# Refining an antibody against a Bacillus methanolicus acetyltransferase

The starting design is an antibody Fv set against a GCN5-related N-acetyltransferase from Bacillus methanolicus. Its heavy chain rests mainly on target helices, and its light chain reaches a neighbouring loop and strands. All structures and outcomes here are computed predictions, not laboratory measurements.

Target: MDLVPTLWKKDEFSISTEKSYLDMDVIFNFLNKESYWANGIPIEIVMESIKNTPLCFGIYKGDPTNGPAQLVGFGRVISDLSTFAYLADVFVLKPFRGLGLSKWLMSVYFSIGV

Starting design: VH: QVQLVQSGAEVKKPGSSVKVSCKASGGSLSRYRISWVRQAPGQGLEWMGWILQMLDTTNYAQKFQGRVIITADESSNTAYMELNSLKSEDTAVYYCAKHPSTSESYDSKDPLSYLDIWGQGTMVTVSS VL: DIVLTQTPLSLPVSLGDQASISCRSSQSLLRSDGTNLLHWYLQKPGQSPKLLIYKASNRFSGVPDRFSGSGSGTDFTLKISRVEAEDLGVYFCSQNAQPHRYTFGAGTKLELK

Predicted starting complex, target first:
Amino acid sequence: MDLVPTLWKKDEFSISTEKSYLDMDVIFNFLNKESYWANGIPIEIVMESIKNTPLCFGIYKGDPTNGPAQLVGFGRVISDLSTFAYLADVFVLKPFRGLGLSKWLMSVYFSIGV
Amino acid sequence: QVQLVQSGAEVKKPGSSVKVSCKASGGSLSRYRISWVRQAPGQGLEWMGWILQMLDTTNYAQKFQGRVIITADESSNTAYMELNSLKSEDTAVYYCAKHPSTSESYDSKDPLSYLDIWGQGTMVTVSS
Amino acid sequence: DIVLTQTPLSLPVSLGDQASISCRSSQSLLRSDGTNLLHWYLQKPGQSPKLLIYKASNRFSGVPDRFSGSGSGTDFTLKISRVEAEDLGVYFCSQNAQPHRYTFGAGTKLELK
Repeated sequence: MDLVPTLWKKDEFSISTEKSYLDMDVIFNFLNKESYWANGIPIEIVMESIKNTPLCFGIYKGDPTNGPAQLVGFGRVISDLSTFAYLADVFVLKPFRGLGLSKWLMSVYFSIGV
Repeated sequence: QVQLVQSGAEVKKPGSSVKVSCKASGGSLSRYRISWVRQAPGQGLEWMGWILQMLDTTNYAQKFQGRVIITADESSNTAYMELNSLKSEDTAVYYCAKHPSTSESYDSKDPLSYLDIWGQGTMVTVSS
Repeated sequence: DIVLTQTPLSLPVSLGDQASISCRSSQSLLRSDGTNLLHWYLQKPGQSPKLLIYKASNRFSGVPDRFSGSGSGTDFTLKISRVEAEDLGVYFCSQNAQPHRYTFGAGTKLELK
């Protein structure tokens, strides 16, 4: 399980591709209530979209592998894993904006070569 | 109200396997994270792992990694825990328990937090 | 893994007594949003555990107000203001500070003197 890195750290924040760490209430509440593109989306659709997405990023305050961690941002890669990749549903929760977290997510996304 | 009903007690030989079922009623199991927790006689509680069927994700405690398989069947609304290569120290009551539901509204409680509904337990005895 | 240490392991009481049970964590359970990821369960004889207190201080539905939880970070306390017979059993604290890992204290047995 620990043979391939799935965790990036920067200051007090982490990015992870491990779906089991995701806080679905945070993701659902943001997409359903705050997003302009997914306002009103049912929870079942959010969960199905994540289930069927090959690569999802959680942004955390803290280290989700070692202690309390709060999901503060998200993004998912819609891809056929060969000719197309699109980073969708990108967000950072309002209290954590202005810290470069979205830019960091983008750099991690490009670094893995999807 | 969600209820969890487990399969009956089992007596097993060392080296064999056991598969305990946990049937949910009053709600769809696929939307809940379901944990398995065991309790050896006279001992405390030990978390084994969980499944969230809707995301097709599982997580296992390191101690059981490689011996435990947790699955779920949406059509029967039932979760399963299979423990392989049984030893006498695996004698315990095995519980399934659910975490708070991912809400139909955004006001849900933290679904990664606590275990709010527990099954009645399944005694598994491993003796030579 | 985060270790939870409960004291005492056995707490003999008379009905009507106050009772106090401690749970100490090897690491802070305080998340950056101010939430303490510590929970309390009661297991009565012959029964499954049942949730009493979640997130350190919140009583679960149907739990009498004689139960209260307090504490933060590494030190937590469960108090029973006036013990009743139905309160006898084993109390466990638990934590989920790591999002996918759960551990429990060894338990505190509340029993009659």

Numbering runs sequentially along each chain. Heavy L52, M54 and L55 gather around target M47, while heavy R31 forms a salt bridge with target E44. Light R31 lies along target P68, A69 and Q70, and light S32 hydrogen-bonds to that glutamine.

## Round 1: heavy T102V

Tested for binding, heavy T102V gives a predicted gain over the starting design. Threonine touches target I43, and valine adds M24. Trading a hydroxyl for a methyl probably suits these greasy neighbours. The mutation stays.

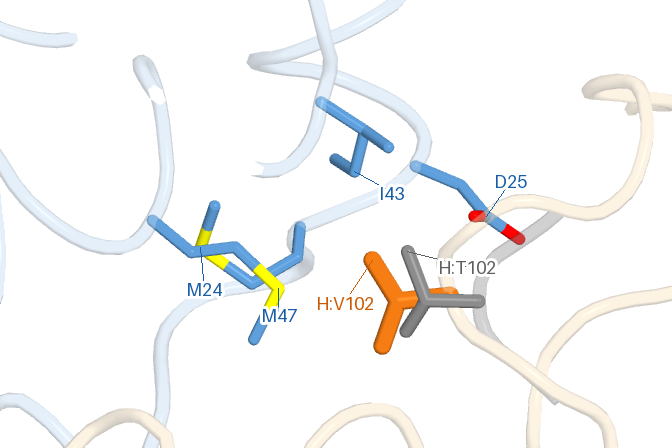
Heavy T102V near target M24, I43 and M47, with the old side chain gray, the new one orange and target residues blue. These views use one predicted model apiece and draw its polar contacts as dashes; the text goes by what most predictions agree on, which may be fewer bonds.

## Round 2: heavy M54L, light P99A

Heavy M54L with light P99A is expected to raise affinity. Leucine keeps methionine's contact with target M47. Alanine still touches target Y21 and gains a backbone hydrogen bond to P64, plausibly through the amide hydrogen that proline lacks. Both carry forward, sharing the credit.

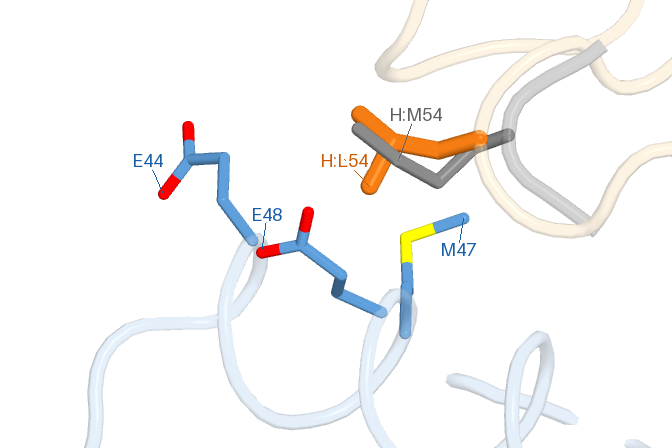
Heavy M54L beside target E44, M47 and E48.

## Round 3: heavy L52W, L55F, Y106R

Following heavy L52W, L55F and Y106R, predicted binding is weaker. The new rings keep the leucines' contacts, with W52 adding target M24 and F55 adding K51, but R106 loses tyrosine's contact with target N29. That loss or crowding may outweigh the additions.

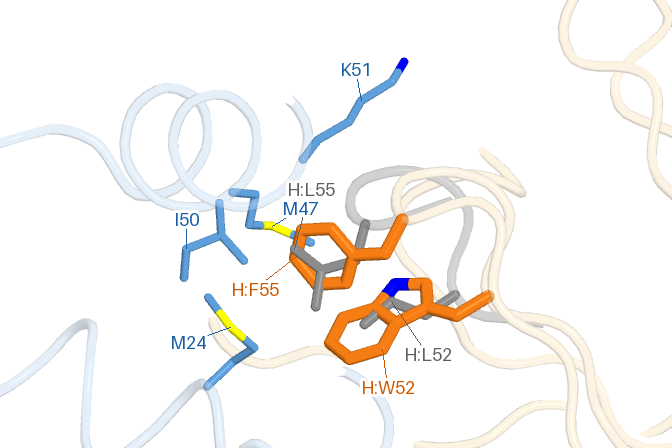
Heavy L55F and L52W among target M24, M47, I50 and K51.

## Round 4: heavy L54H, V102E, L112R

For heavy L54H, V102E and L112R, the computed result is a loss against the running best. H54 still meets target M47, and R112 gains a salt bridge with D23 and a hydrogen bond to Y21's backbone. But E102 trades target M24 and I43 for M47, placing a charge where it is probably unwelcome.

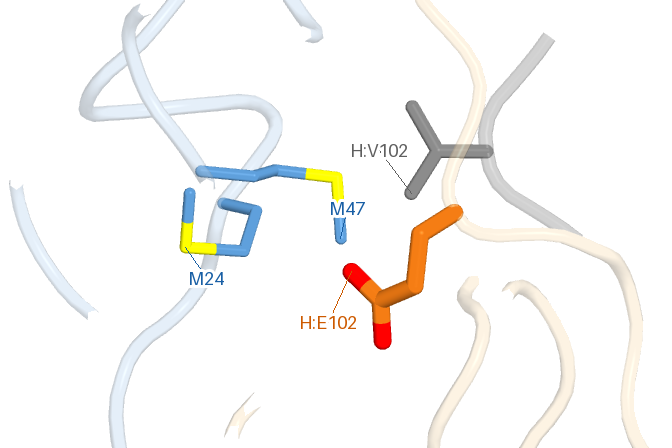
Heavy V102E near target M24 and M47, with the old binder laid onto the new pose.

## Round 5: heavy L55Y

Heavy L55Y is expected to lower affinity sharply. Leucine touches target M24, M47 and I50; tyrosine keeps I50 and reaches K51 but loses both methionines. The ring seems a poor fit, despite a new hydrogen bond from heavy R33 to target S20's backbone.

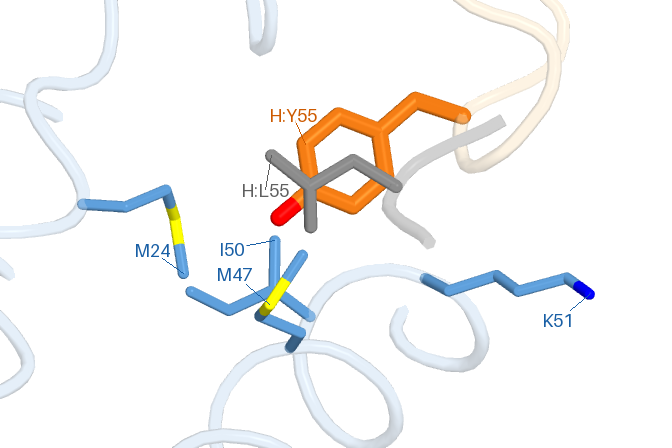
Heavy L55Y with target M24, M47, I50 and K51.

## Round 6: heavy L54M, S108R, light R31K

With heavy L54M, heavy S108R and light R31K, modelled binding weakens. M54 adds target E44, position 108 stays free of the target, and K31 keeps arginine's partners. Light Q27 loses its hydrogen bond to target N66's backbone, but the contacts single out no culprit.

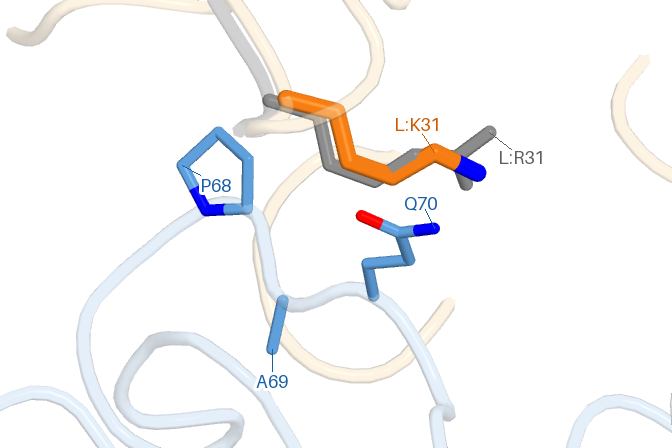
Light R31K along target P68, A69 and Q70.

## Round 7: light L30P

The prediction for light L30P falls short of the running best. Leucine only grazes target P68, yet proline's effects spread: light R31 loses target P68 and A69, and light Q27 loses its bond, while light I2, S32 and A97 gain contacts. Proline probably reshapes the loop.

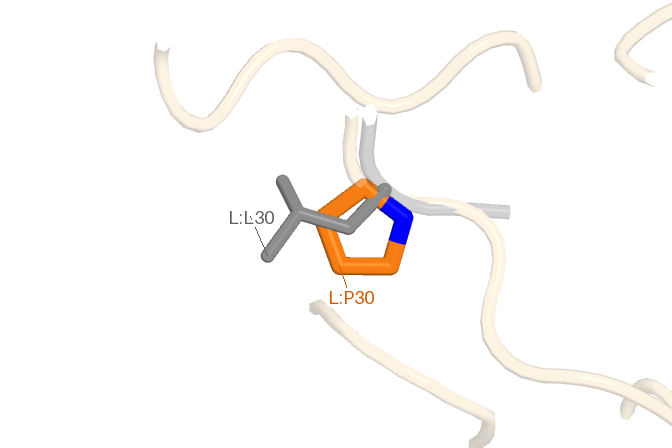
Light L30P, with the old binder laid onto the new pose and no target residue close enough to draw.

## Round 8: heavy N59S, L112I, light S32D

Heavy N59S and L112I with light S32D should reduce affinity, by prediction. D32 forms a salt bridge with target K61 but gives up serine's hydrogen bond to Q70. S59 loses a faint contact with target S20, and I112 leaves D23. The new charge pair apparently cannot compensate.

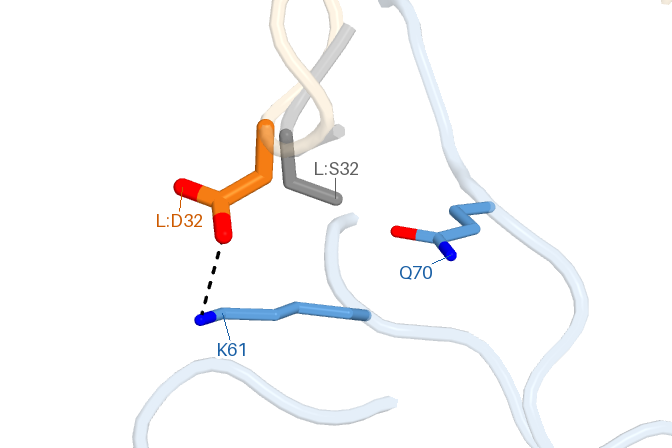
Light S32D beside target K61 and Q70.

## Round 9: heavy S108N, D110R, light S32L

After heavy S108N, heavy D110R and light S32L, predicted binding is far weaker. Removing D110's negative charge near target D23 looks sensible, whereas leucine cannot replace S32's side-chain hydrogen bond. The variant settles into no reliable pose, so the cause remains uncertain.

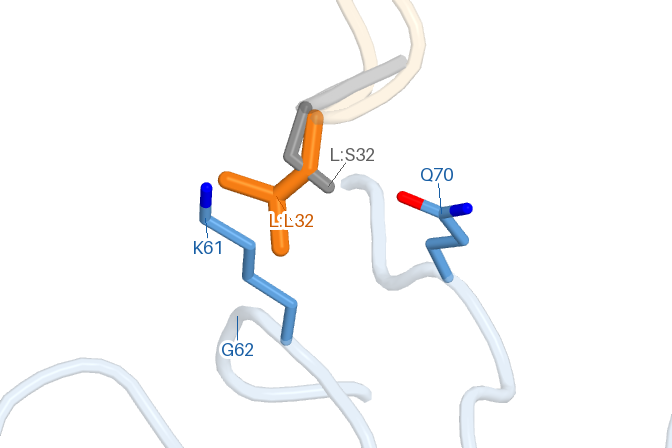
Light S32L near target K61, G62 and Q70, with the variant laid onto the earlier design's pose.

## Round 10: heavy E104W, D110G, light L30Y

Combining heavy E104W, heavy D110G and light L30Y produces a computed loss. Position 104 still makes no lasting contact, and Y30 brushes target P68 as leucine does. Glycine removes the like charge near target D23 but may loosen the loop. Light Q98 gains target T65, while Q27's bond disappears.

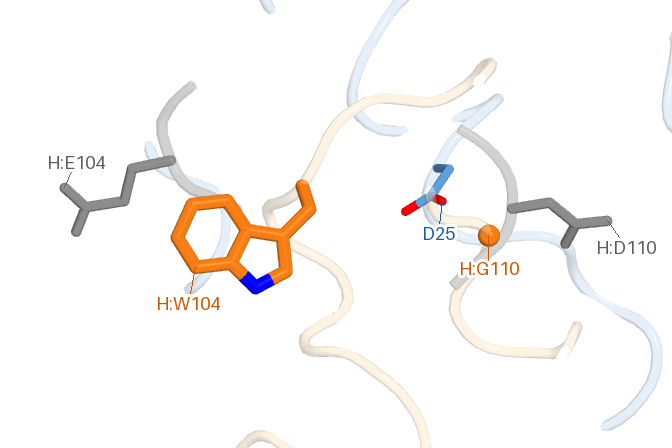
Heavy E104W and D110G with target D25, the old binder laid onto the new pose.

## Round 11: light L29M, S32D

Light L29M with S32D is expected to cut affinity substantially. Position 29 only skims target P68 either way. D32 again loses the hydrogen bond to target Q70, this time without a K61 salt bridge, and light Q27's bond also goes. Aspartate looks an unreliable replacement for serine.

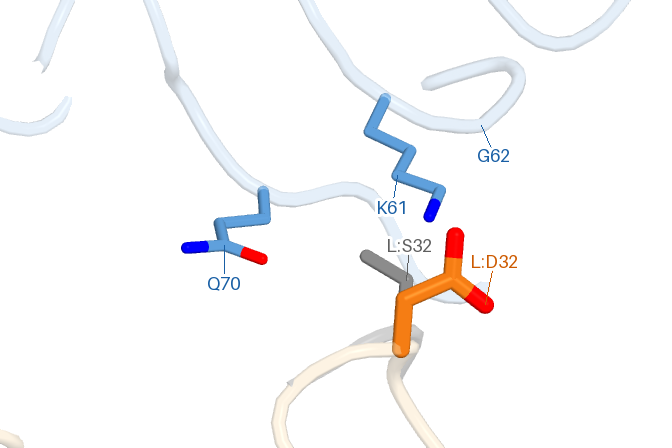
Light S32D near target K61, G62 and Q70.

## Round 12: heavy L55W, light H100V

Following heavy L55W and light H100V, the model predicts weaker binding. Tryptophan adds target K51 and swaps packing against M47 for a hydrogen bond to its backbone. V100 keeps target Y21 and adds S20, but light Q27 and Q98 lose their bonds to the target loop. Either mutation could be responsible.

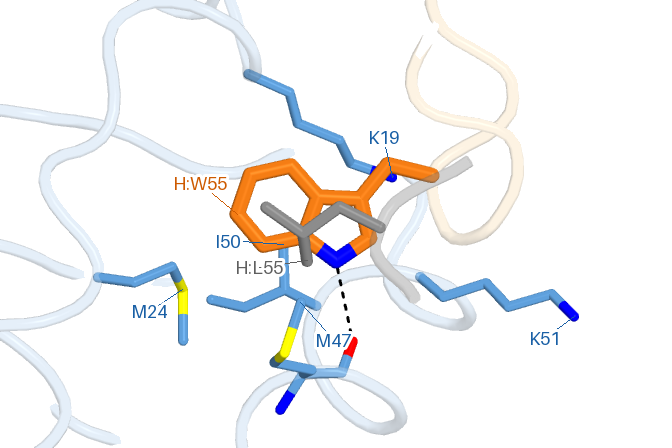
Heavy L55W among target K19, M24, M47, I50 and K51.

## Round 13: light S32W

Light S32W shows a large predicted loss. Tryptophan leaves target K61 for L93, P95 and F96, now bonding to Q70 through backbone. The pose shifts, and light R31 loses target P68. The ring's own contacts seem to come at its neighbours' expense.

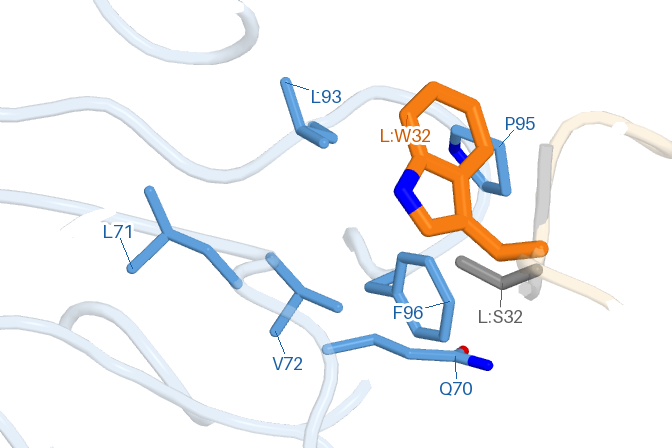
Light S32W near target Q70, L93, P95 and F96, with the old binder laid onto the new pose.

## Round 14: heavy L112Y, light R31L

Heavy L112Y with light R31L is expected to lower affinity greatly. Y112 leaves target D23 and only grazes M24 and M47. L31 hardly reaches target P68 and A69, and both it and light D33 lose Q70. Arginine's length probably helps span this stretch.

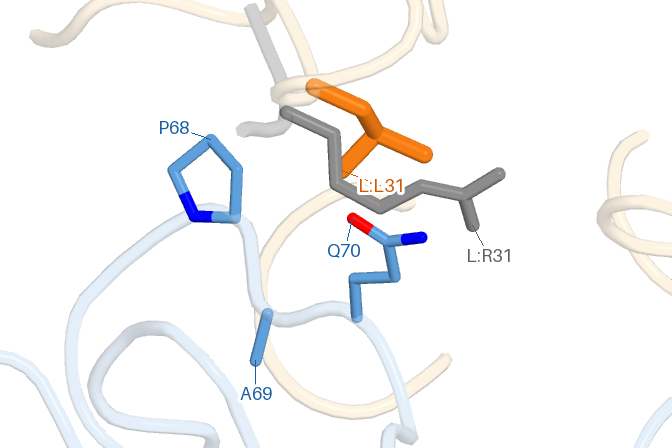
Light R31L beside target P68, A69 and Q70.

## Round 15: heavy L52I, Y106S, light A99L

With heavy L52I, heavy Y106S and light A99L, computed binding is much weaker. I52 retains target M47, but S106 loses N29. L99 keeps target Y21 while losing the P64 backbone bond, and light Q27 and Q98 lose their bonds too. Leucine may be too bulky here.

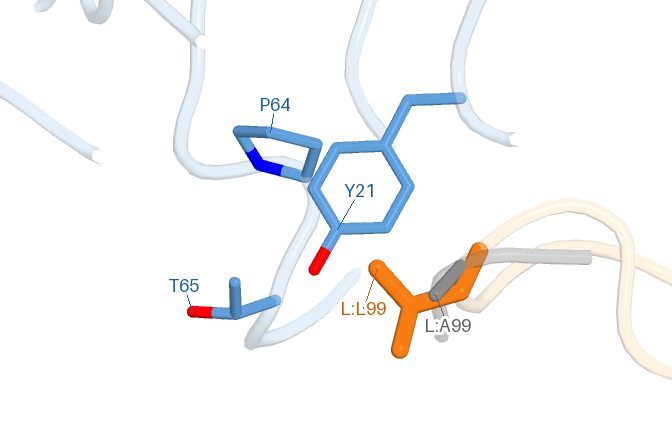
Light A99L near target Y21, P64 and T65.

## Round 16: heavy R33K, L112F, light R31K

For heavy R33K, heavy L112F and light R31K, the prediction is a steep loss. K33 drops faint contacts with target S20 and L22, and K31 loses A69. F112 leaves target D23 for M24 and M47, possibly displacing heavy V102 from M24. Scattered new contacts apparently fail to compensate.

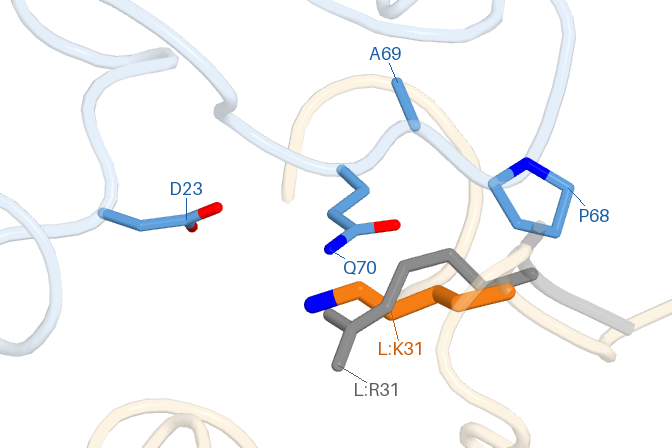
Light R31K with target D23, P68, A69 and Q70.

## Round 17: heavy R31I, L55V, D56G

Heavy R31I, L55V and D56G together are expected to raise affinity. I31 replaces the salt bridge to target E44 with packing against E44 and M47. The smaller V55 keeps all of leucine's partners, and position 56 remains marginal to target K51. Light H100 gains a hydrogen bond to target D23, though heavy V102 loses M24. Better nonpolar fit may explain the gain, but no mutation is isolated. All three stay.

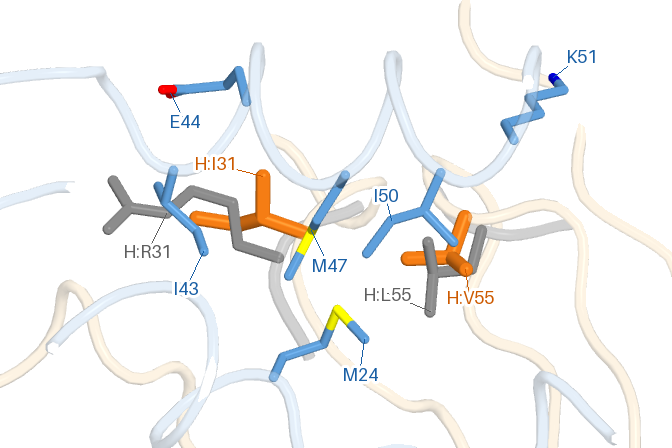
Heavy L55V and R31I among target M24, I43, E44, M47, I50 and K51.

## The final design

The best design combines heavy R31I, M54L, L55V, D56G and T102V with light P99A. Its interface is confidently modelled, and its predicted binding is far better than the start's.

Final design: VH: QVQLVQSGAEVKKPGSSVKVSCKASGGSLSIYRISWVRQAPGQGLEWMGWILQLVGTTNYAQKFQGRVIITADESSNTAYMELNSLKSEDTAVYYCAKHPSVSESYDSKDPLSYLDIWGQGTMVTVSS VL: DIVLTQTPLSLPVSLGDQASISCRSSQSLLRSDGTNLLHWYLQKPGQSPKLLIYKASNRFSGVPDRFSGSGSGTDFTLKISRVEAEDLGVYFCSQNAQAHRYTFGAGTKLELK

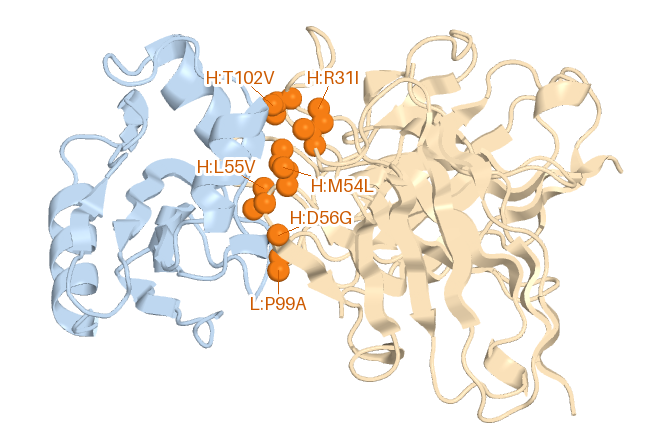
The final complex, with the target pale blue, the binder pale orange and side chains that differ from the start as orange spheres.

## What this target wants

The predictions favor modest aliphatic side chains at heavy 31, 52, 54, 55 and 102, covering target M24, F28, I43, M47 and I50. Valine at 102 is the only gain shown by a lone mutation. Every variant with an aromatic at heavy 55, or a replacement for heavy L112, fares worse, though most carry other changes.

On the light chain, they favor long R31 across target P68 to Q70 and small, polar S32 bonding to Q70. Q98, A99 and H100 supply hydrogen bonds to the backbone of target T65, P64 and Y21, respectively.

The predictions argue against bulk at light 32 and proline at light 30, and more tentatively against charge at heavy 102. Extra contacts or a new salt bridge are no guarantee of better modelled binding when existing packing and hydrogen bonds are lost.